Minibinder edits against a jacalin-type lectin domain

The target is a jacalin-type lectin domain-containing protein from Sistotremastrum, and the binder is a 63-residue minibinder.

Target sequence: MSELSGIFEYQPLPPNHSIYARFNIGSLSFEYTGSISSHSGNNIPLSSQYATVYFNNFGELIGQSTFQGTIGTIDRLTVEIKLSSGVLIRALLSSTYFPAAEIGGVGSWRLIQSSGTSIHSQAPED

Starting binder sequence: NEEEEEEKEKMKKRFEKIVKKLKKIKEEDEEVFEKTLDSLEEFLEKSDDEYMKELLKMLKKLR

Every structure and every outcome on this page is computed by a model; nothing here has been measured at the bench.

The first mutant is R14H/I25A/F43Y, made on the starting binder, which serves as the reference. For this variant, the interface with the target is predicted to bind far worse. In the reference, R14 on helix 1 hydrogen-bonds to the backbone of target G59 and I62, I25 on the same helix rests on target L28 and Q113, and F43 on helix 2 sits among target S2, E3, L4, I25, F55 and F58. The mutant gives no pose the model trusts, so its new contacts can't be read. Histidine is shorter than arginine and mostly uncharged, which may cost the link to the G59–I62 stretch, but three edits came together and none can be singled out. The reference stays.

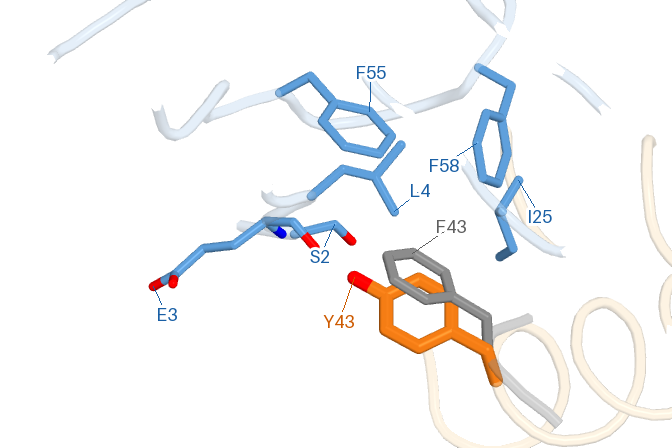
Close-up of F43Y laid onto the earlier design's pose, with the old side chain in gray, the new one in orange and target residues S2, E3, L4, I25, F55 and F58 in blue. These views use one predicted model apiece and draw its polar contacts as dashes; the text counts only contacts that most of the models share.

F15S/T36Y changes one residue on each of the first two helices. Against the reference, it is predicted to leave a much poorer binder. F15 lies against target N57 and G59. T36 touches target G26 and L28 and hydrogen-bonds to S27, through both that residue's side chain and its backbone. Again there is no reliable pose for the mutant. Both edits change size sharply: serine is far smaller than phenylalanine, and tyrosine far larger than threonine. A poor fit at either site is a reasonable guess, though the two effects can't be separated. Neither edit is kept.

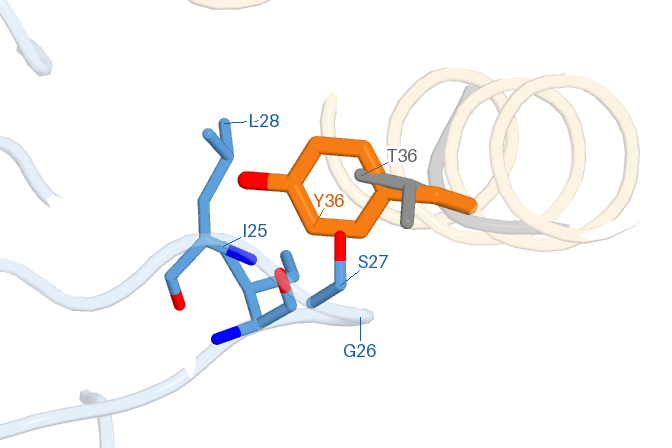
Close-up of T36Y laid onto the earlier design's pose, with target residues I25, G26, S27 and L28.

Next comes K24S/I25L/M52K. With these edits assessed together, the binder is predicted to underperform the reference by a wide margin. K24 forms a salt bridge with target E125, and S24 makes no lasting contact. L25 keeps target Q113 but not L28. On helix 3, M52 rests on target N57 and F58, while K52 holds neither. A charged lysine is probably a poor partner for the aromatic F58, although that is only one of three changes. New contacts elsewhere, including a hydrogen bond from the binder's E28 to target Q113, don't make up for it. The reference is unchanged.

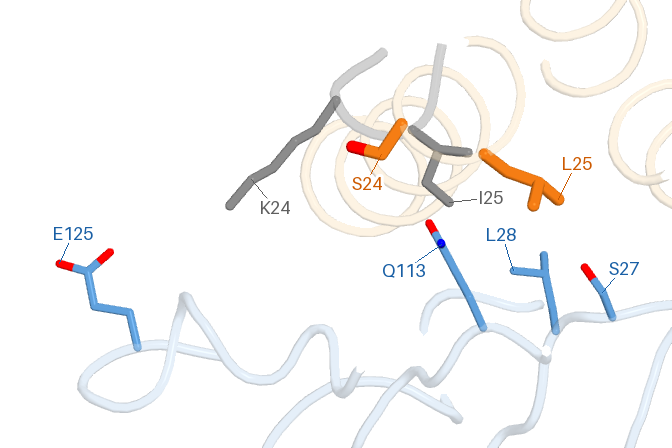
Close-up of I25L and K24S, with target residues S27, L28, Q113 and E125.

Swap in K21R/E28L/S39G and the binder is predicted to end up far weaker. K21, midway along helix 1, covers target L28, L111 and I112 and pairs with the acidic E125. R21 keeps the positive charge but touches only L111, with a hydrogen bond to its backbone. E28 and S39 made only slight contacts to begin with; L28 has no steady one, and G39 still grazes target I25. The narrower coverage at position 21 is the clearest change and may explain much of the loss, but the other edits could contribute. The mutant is dropped.

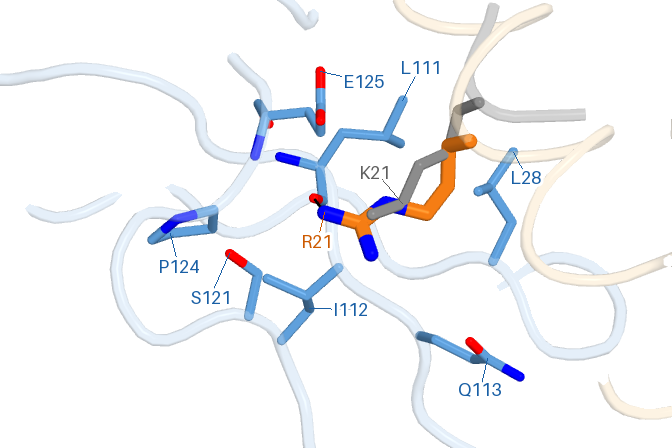
Close-up of K21R, with target residues L28, L111, I112, Q113, S121, P124 and E125.

If R14H/K17F/I18L is applied to the binder, binding is predicted to go down steeply. All three positions are on helix 1. R14 holds the backbone of target G59 and I62, K17 lightly meets I62 and L111, and I18 fills the space between target F30, F58, I62 and L111. The model finds no dependable pose for the mutant. I18L is a mild change, since both side chains are nonpolar and alike in size, so suspicion falls more naturally on R14H or K17F. That is inference, as no variant tests them apart. The reference carries on.

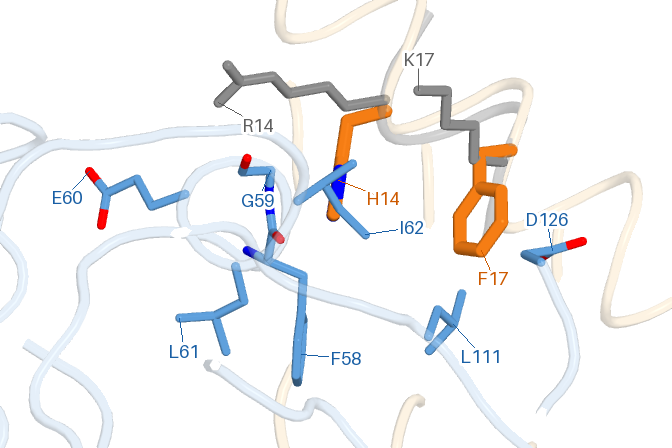
Close-up of R14H and K17F laid onto the earlier design's pose, with target residues F58, G59, E60, L61, I62, L111 and D126.

F43A/L44E alters two neighbors on helix 2. For this variant, the interface with the target is predicted to bind much worse. A43 reaches only target I25 and F58, giving up S2, E3, L4 and F55. L44 had rested on target F58, and E44 makes no steady contact. Alanine is probably too small to fill the space the phenylalanine ring occupied, and a charged glutamate does not suit an aromatic neighbor. The pair can't be split, and neither edit goes forward.

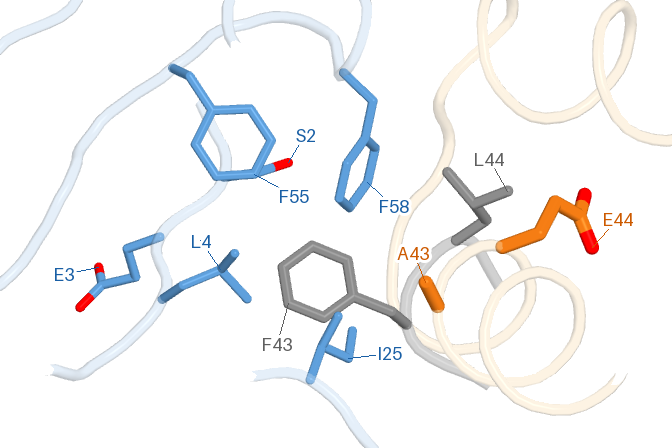
Close-up of F43A and L44E, with target residues S2, E3, L4, I25, F55 and F58.

The K21Y/L55F mutant puts an aromatic residue on helix 1 and another on helix 3. Against the reference, it is predicted to leave a poorer binder. The direct contacts look healthy: Y21 still covers target L28, L111 and I112 and adds a hydrogen bond to the backbone of Q113, while F55 stays on F58 as L55 did. The losses are next door, where L22 leaves target L28, K24 loses E125 and I25 leaves Q113. The bulkier tyrosine may disturb these neighbors, though L55F could also play a part. The reference holds.

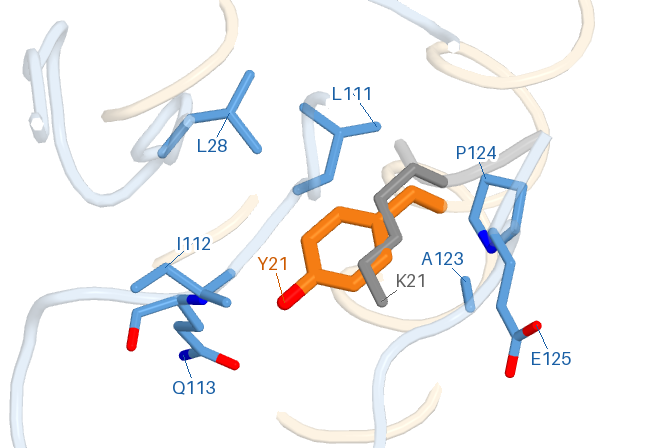
Close-up of K21Y, with target residues L28, L111, I112, Q113, A123, P124 and E125.

L22F/I25V/M52L trades nonpolar residues for other nonpolar residues. Assessed together, the edits give a binder predicted to fall far short of the reference. L22 and I25 both lie on target L28, with I25 also on Q113, and M52 meets target N57 and F58. No trustworthy pose comes out, so the contacts don't explain the result. It does suggest that greasiness alone is not enough here and that shape matters too. Nothing is carried forward.

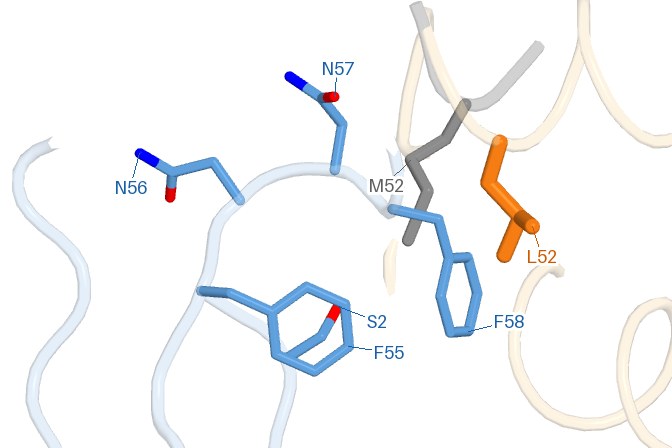
Close-up of M52L laid onto the earlier design's pose, with target residues S2, F55, N56, N57 and F58.

Swap in F43I/M52V and the binder is predicted to end up much weaker. I43 touches only target I25 and F58, the same pair that alanine kept, and V52 merely brushes target N56 and N57, without F58. Both replacements are nonpolar but shorter, so lost reach is a plausible cause. Contacts from K21, K24 and T36 to the target also thin out. Which edit matters more is unknown, and the reference remains in place.

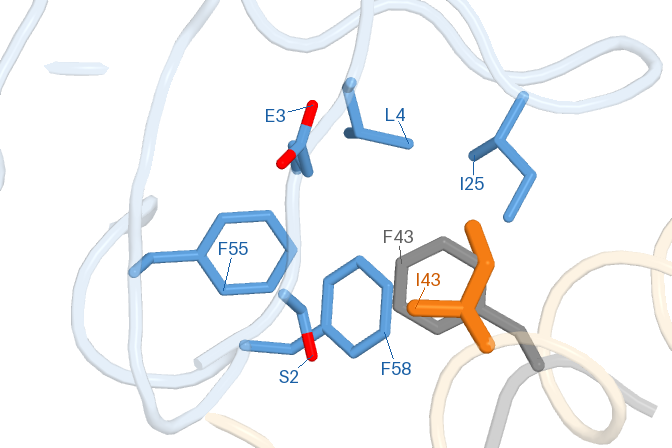
Close-up of F43I, with target residues S2, E3, L4, I25, F55 and F58.

K21L/D49N removes a charge from helix 1 and another from the loop before helix 3. If it is applied to the binder, binding is predicted to go up. L21 keeps target L28, L111 and I112 and adds Q113. The salt bridges to target E125 from positions 21 and 24 are both gone, while N49 grazes target N56 and N57 just as D49 did. Leucine probably suits this mostly nonpolar patch better than lysine, but D49N came along with it and the credit can't be divided. Both edits are kept, and this mutant becomes the reference.

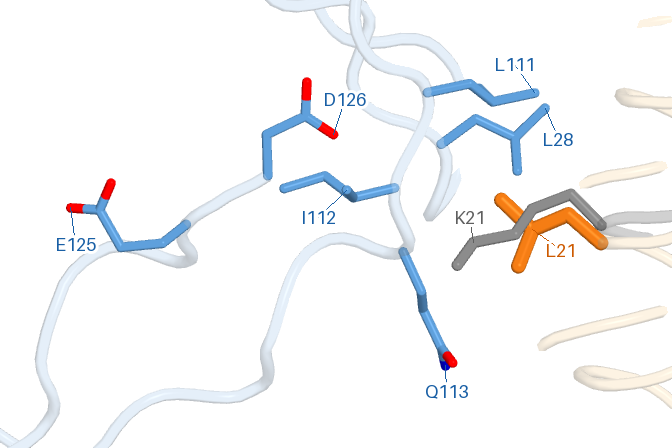
Close-up of K21L, with target residues L28, L111, I112, Q113, E125 and D126.

I25T/F43M/N49D is built on that new reference, and its last edit restores the original aspartate. For this variant, the interface with the target is predicted to bind no differently. T25 only skims target S27 and Q113, where I25 had a firmer hold on Q113. M43 keeps target S2, L4, I25 and F58, losing E3 and F55. D49 touches the same two asparagines as N49. Methionine is long and nonpolar, which may be why it covers more of this site than alanine or isoleucine. The reference is kept as it was.

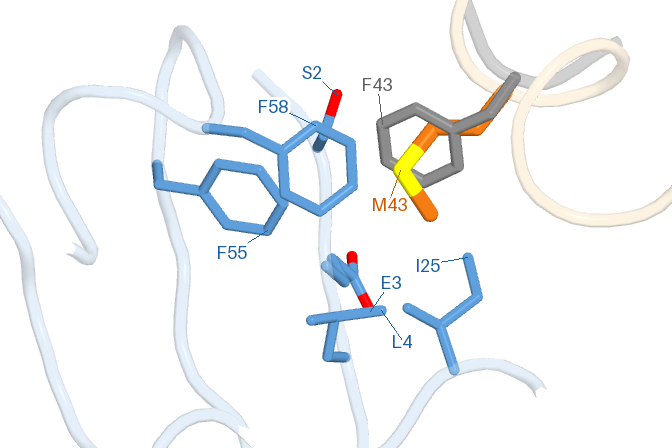
Close-up of F43M, with target residues S2, E3, L4, I25, F55 and F58.

Then E2T/E28Q/Y51N. Against the reference, this mutant is predicted to leave a poorer binder. Position 2 has no steady contact before or after, and position 28 touches target Q113 lightly both times. On helix 3, Y51 rests on target N57, and so does N51. The listed contacts therefore hardly account for the drop. The loss of the broad tyrosine ring is a possible reason, but not an isolated one. The edits are set aside.

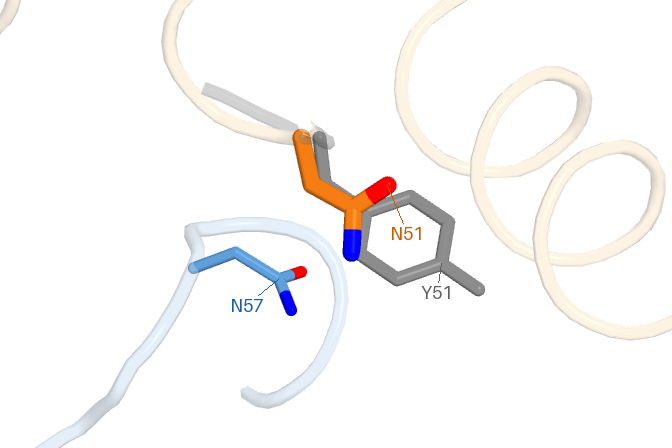
Close-up of Y51N, with target residue N57.

L40Q/N49Q places glutamine at two sites. Assessed together, the edits give a binder predicted to underperform the reference badly. L40 on helix 2 sits against target I25 and F58, both nonpolar, while N49 has only slight contact with N56 and N57. The mutant has no pose worth reading. Polar glutamine in place of leucine is the likelier trouble, though N49Q can't be cleared. The reference stands.

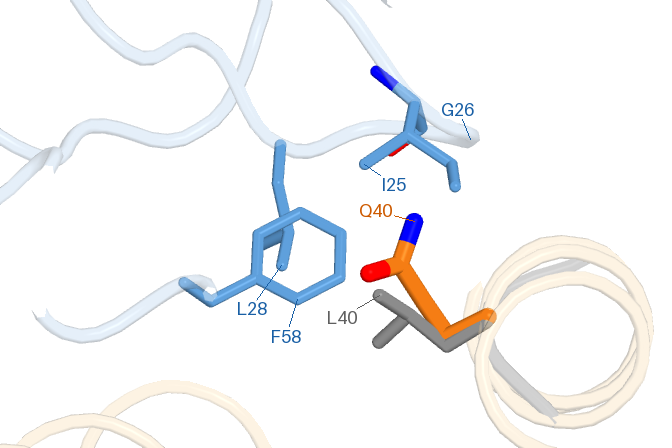
Close-up of L40Q laid onto the earlier design's pose, with target residues I25, G26, L28 and F58.

Swap in V32L/S39E and the binder is predicted to end up binding just like the reference. On helix 2, L32 settles on target S27, where V32 had only skimmed S27 and Q113. E39 gains a hydrogen bond to the backbone of target G26, in place of the light touch from S39. These look like improvements on paper, yet the prediction doesn't move, perhaps because both sites lie at the margin of the contact area. Neither edit is adopted.

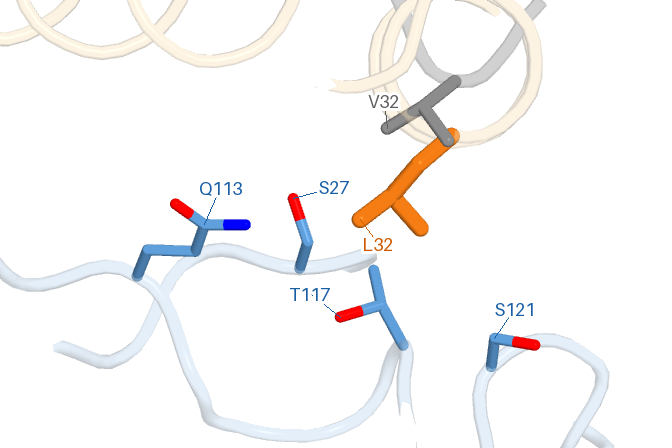
Close-up of V32L, with target residues S27, Q113, T117 and S121.

If L21Y/M52Q is applied to the binder, binding is predicted to go down. Y21 holds all four of leucine's target contacts, L28, L111, I112 and Q113, and adds a hydrogen bond to the backbone of Q113. Q52 keeps target N57 but trades its packing on F58 for a hydrogen bond to that residue's backbone. Meanwhile L22 loses target L28, I25 loses Q113, and T36 loses its bond to the S27 side chain. As with K21Y, a bulky ring at position 21 may unsettle its neighbors, but M52Q is a second suspect. The reference keeps L21 and M52.

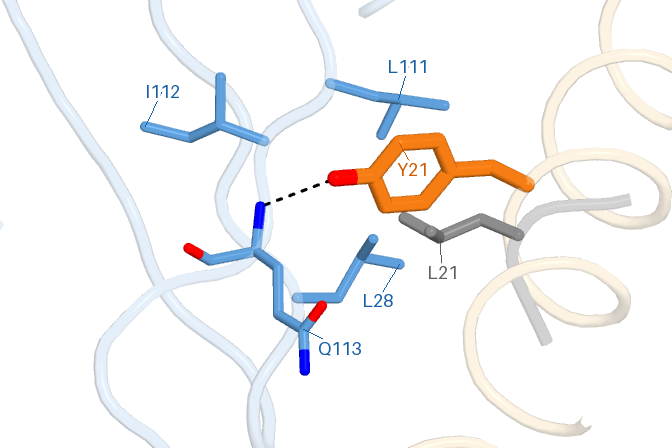
Close-up of L21Y, with target residues L28, L111, I112 and Q113.

The I25N/L44M mutant touches helices 1 and 2. For this variant, the interface with the target is predicted to bind much worse. I25 rests on target Q113 and L44 on target F58, and the mutant yields no confident placement to compare. Asparagine is polar, but so is threonine, which was tolerated at position 25 in other company, so polarity alone doesn't explain this. L44M keeps a nonpolar side chain, and its share is unknown. Both edits are discarded.

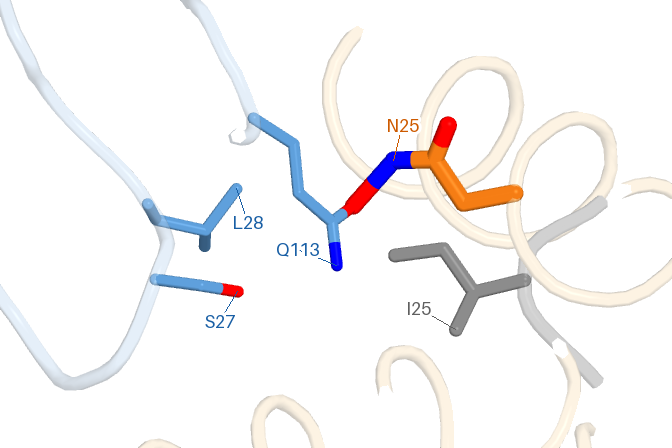
Close-up of I25N, with target residues S27, L28 and Q113.

E7Y/E28Q/S39E spreads its edits over helices 1 and 2. Against the reference, it is predicted to leave a better binder. E7 had no steady contact, while Y7 hydrogen-bonds to target N57. Q28 still only grazes Q113, and E39 hydrogen-bonds to the backbone of target G26. M52, itself unedited, now also reaches F55. The new bond from Y7 may help, but S39E made no difference when paired with V32L, and no variant isolates any of the three. All are carried forward, and this mutant is now the reference.

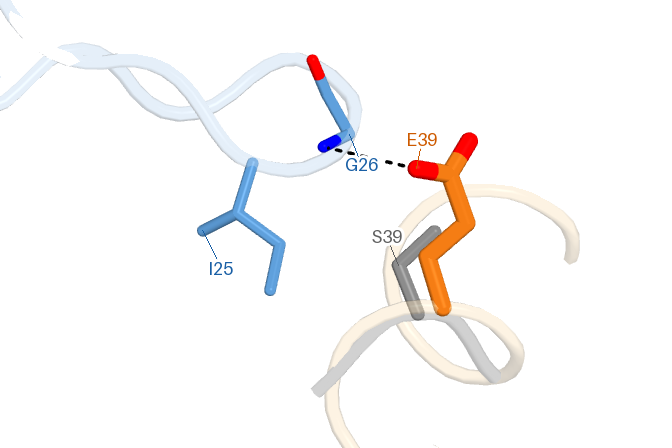
Close-up of S39E, with target residues I25 and G26.

Y7E/F43M returns position 7 to glutamate and puts methionine at 43 once more. Assessed together, the edits give a binder predicted to perform like the reference. E7 loses the hydrogen bond to target N57, and M43 again covers S2, L4, I25 and F58 without E3 or F55. M52 also lets go of F55, and N49 gives up a bond to the backbone of N56. The score of contacts falls but the prediction holds, so the contacts don't explain it; Y7 may matter less than its new bond suggests. The reference is not replaced.

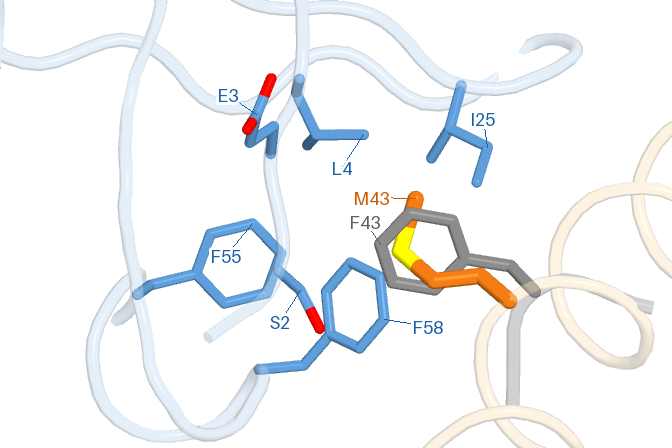
Close-up of F43M, with target residues S2, E3, L4, I25, F55 and F58.

The best design overall is therefore the E7Y/E28Q/S39E mutant, which also carries K21L and D49N. It is predicted to bind better than the starting binder.

Final binder sequence: NEEEEEYKEKMKKRFEKIVKLLKKIKEQDEEVFEKTLDELEEFLEKSDNEYMKELLKMLKKLR

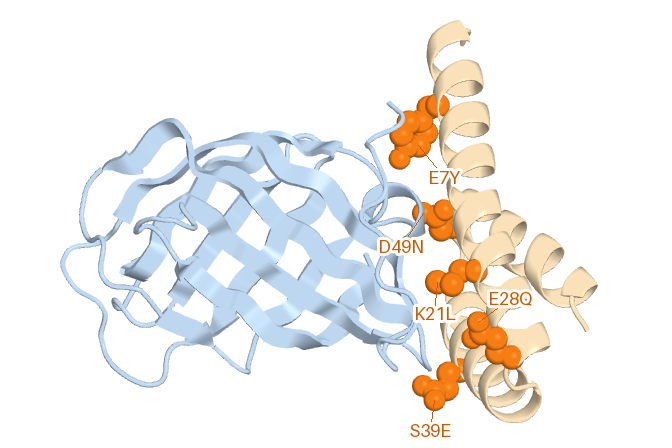
The whole final complex, with the target in pale blue, the binder in pale orange and the side chains that differ from the start as orange spheres.

What this target seems to want, as far as the predictions go, is a mostly nonpolar face with a few well-placed polar contacts. The center is the binder's F43, set among target S2, L4, I25, F55 and F58. The predictions favor phenylalanine or methionine there; mutants with alanine, isoleucine or tyrosine all fare far worse, though always with other edits present. Beside it, L40 and L44 should stay leucine, since every mutant that changes them drops sharply.

On helix 1, position 21 favors leucine against target L28, L111 and I112. Arginine and tyrosine both appear in losing mutants. R14 is worth keeping for its bonds to the backbone of G59 and I62, and F15, I18 and L22 have no tested replacement that holds up. Position 25 is harder to read: threonine passes in one mutant, while alanine, leucine, valine and asparagine sit in ones that fail badly.

T36 should stay small and able to hydrogen-bond to target S27. On helix 3, M52 is best left alone, as lysine, leucine, valine and glutamine all come with losses, and Y51 looks better than asparagine near N57. The edges are more forgiving: glutamate or tyrosine at 7, glutamate or glutamine at 28, serine or glutamate at 39, and aspartate or asparagine at 49 all occur in designs that hold up. The things to avoid are charge or shortened side chains facing F58 and its nonpolar neighbors, and extra bulk where the fit is already close. Most edits were tested in company, so these are leanings, not rules.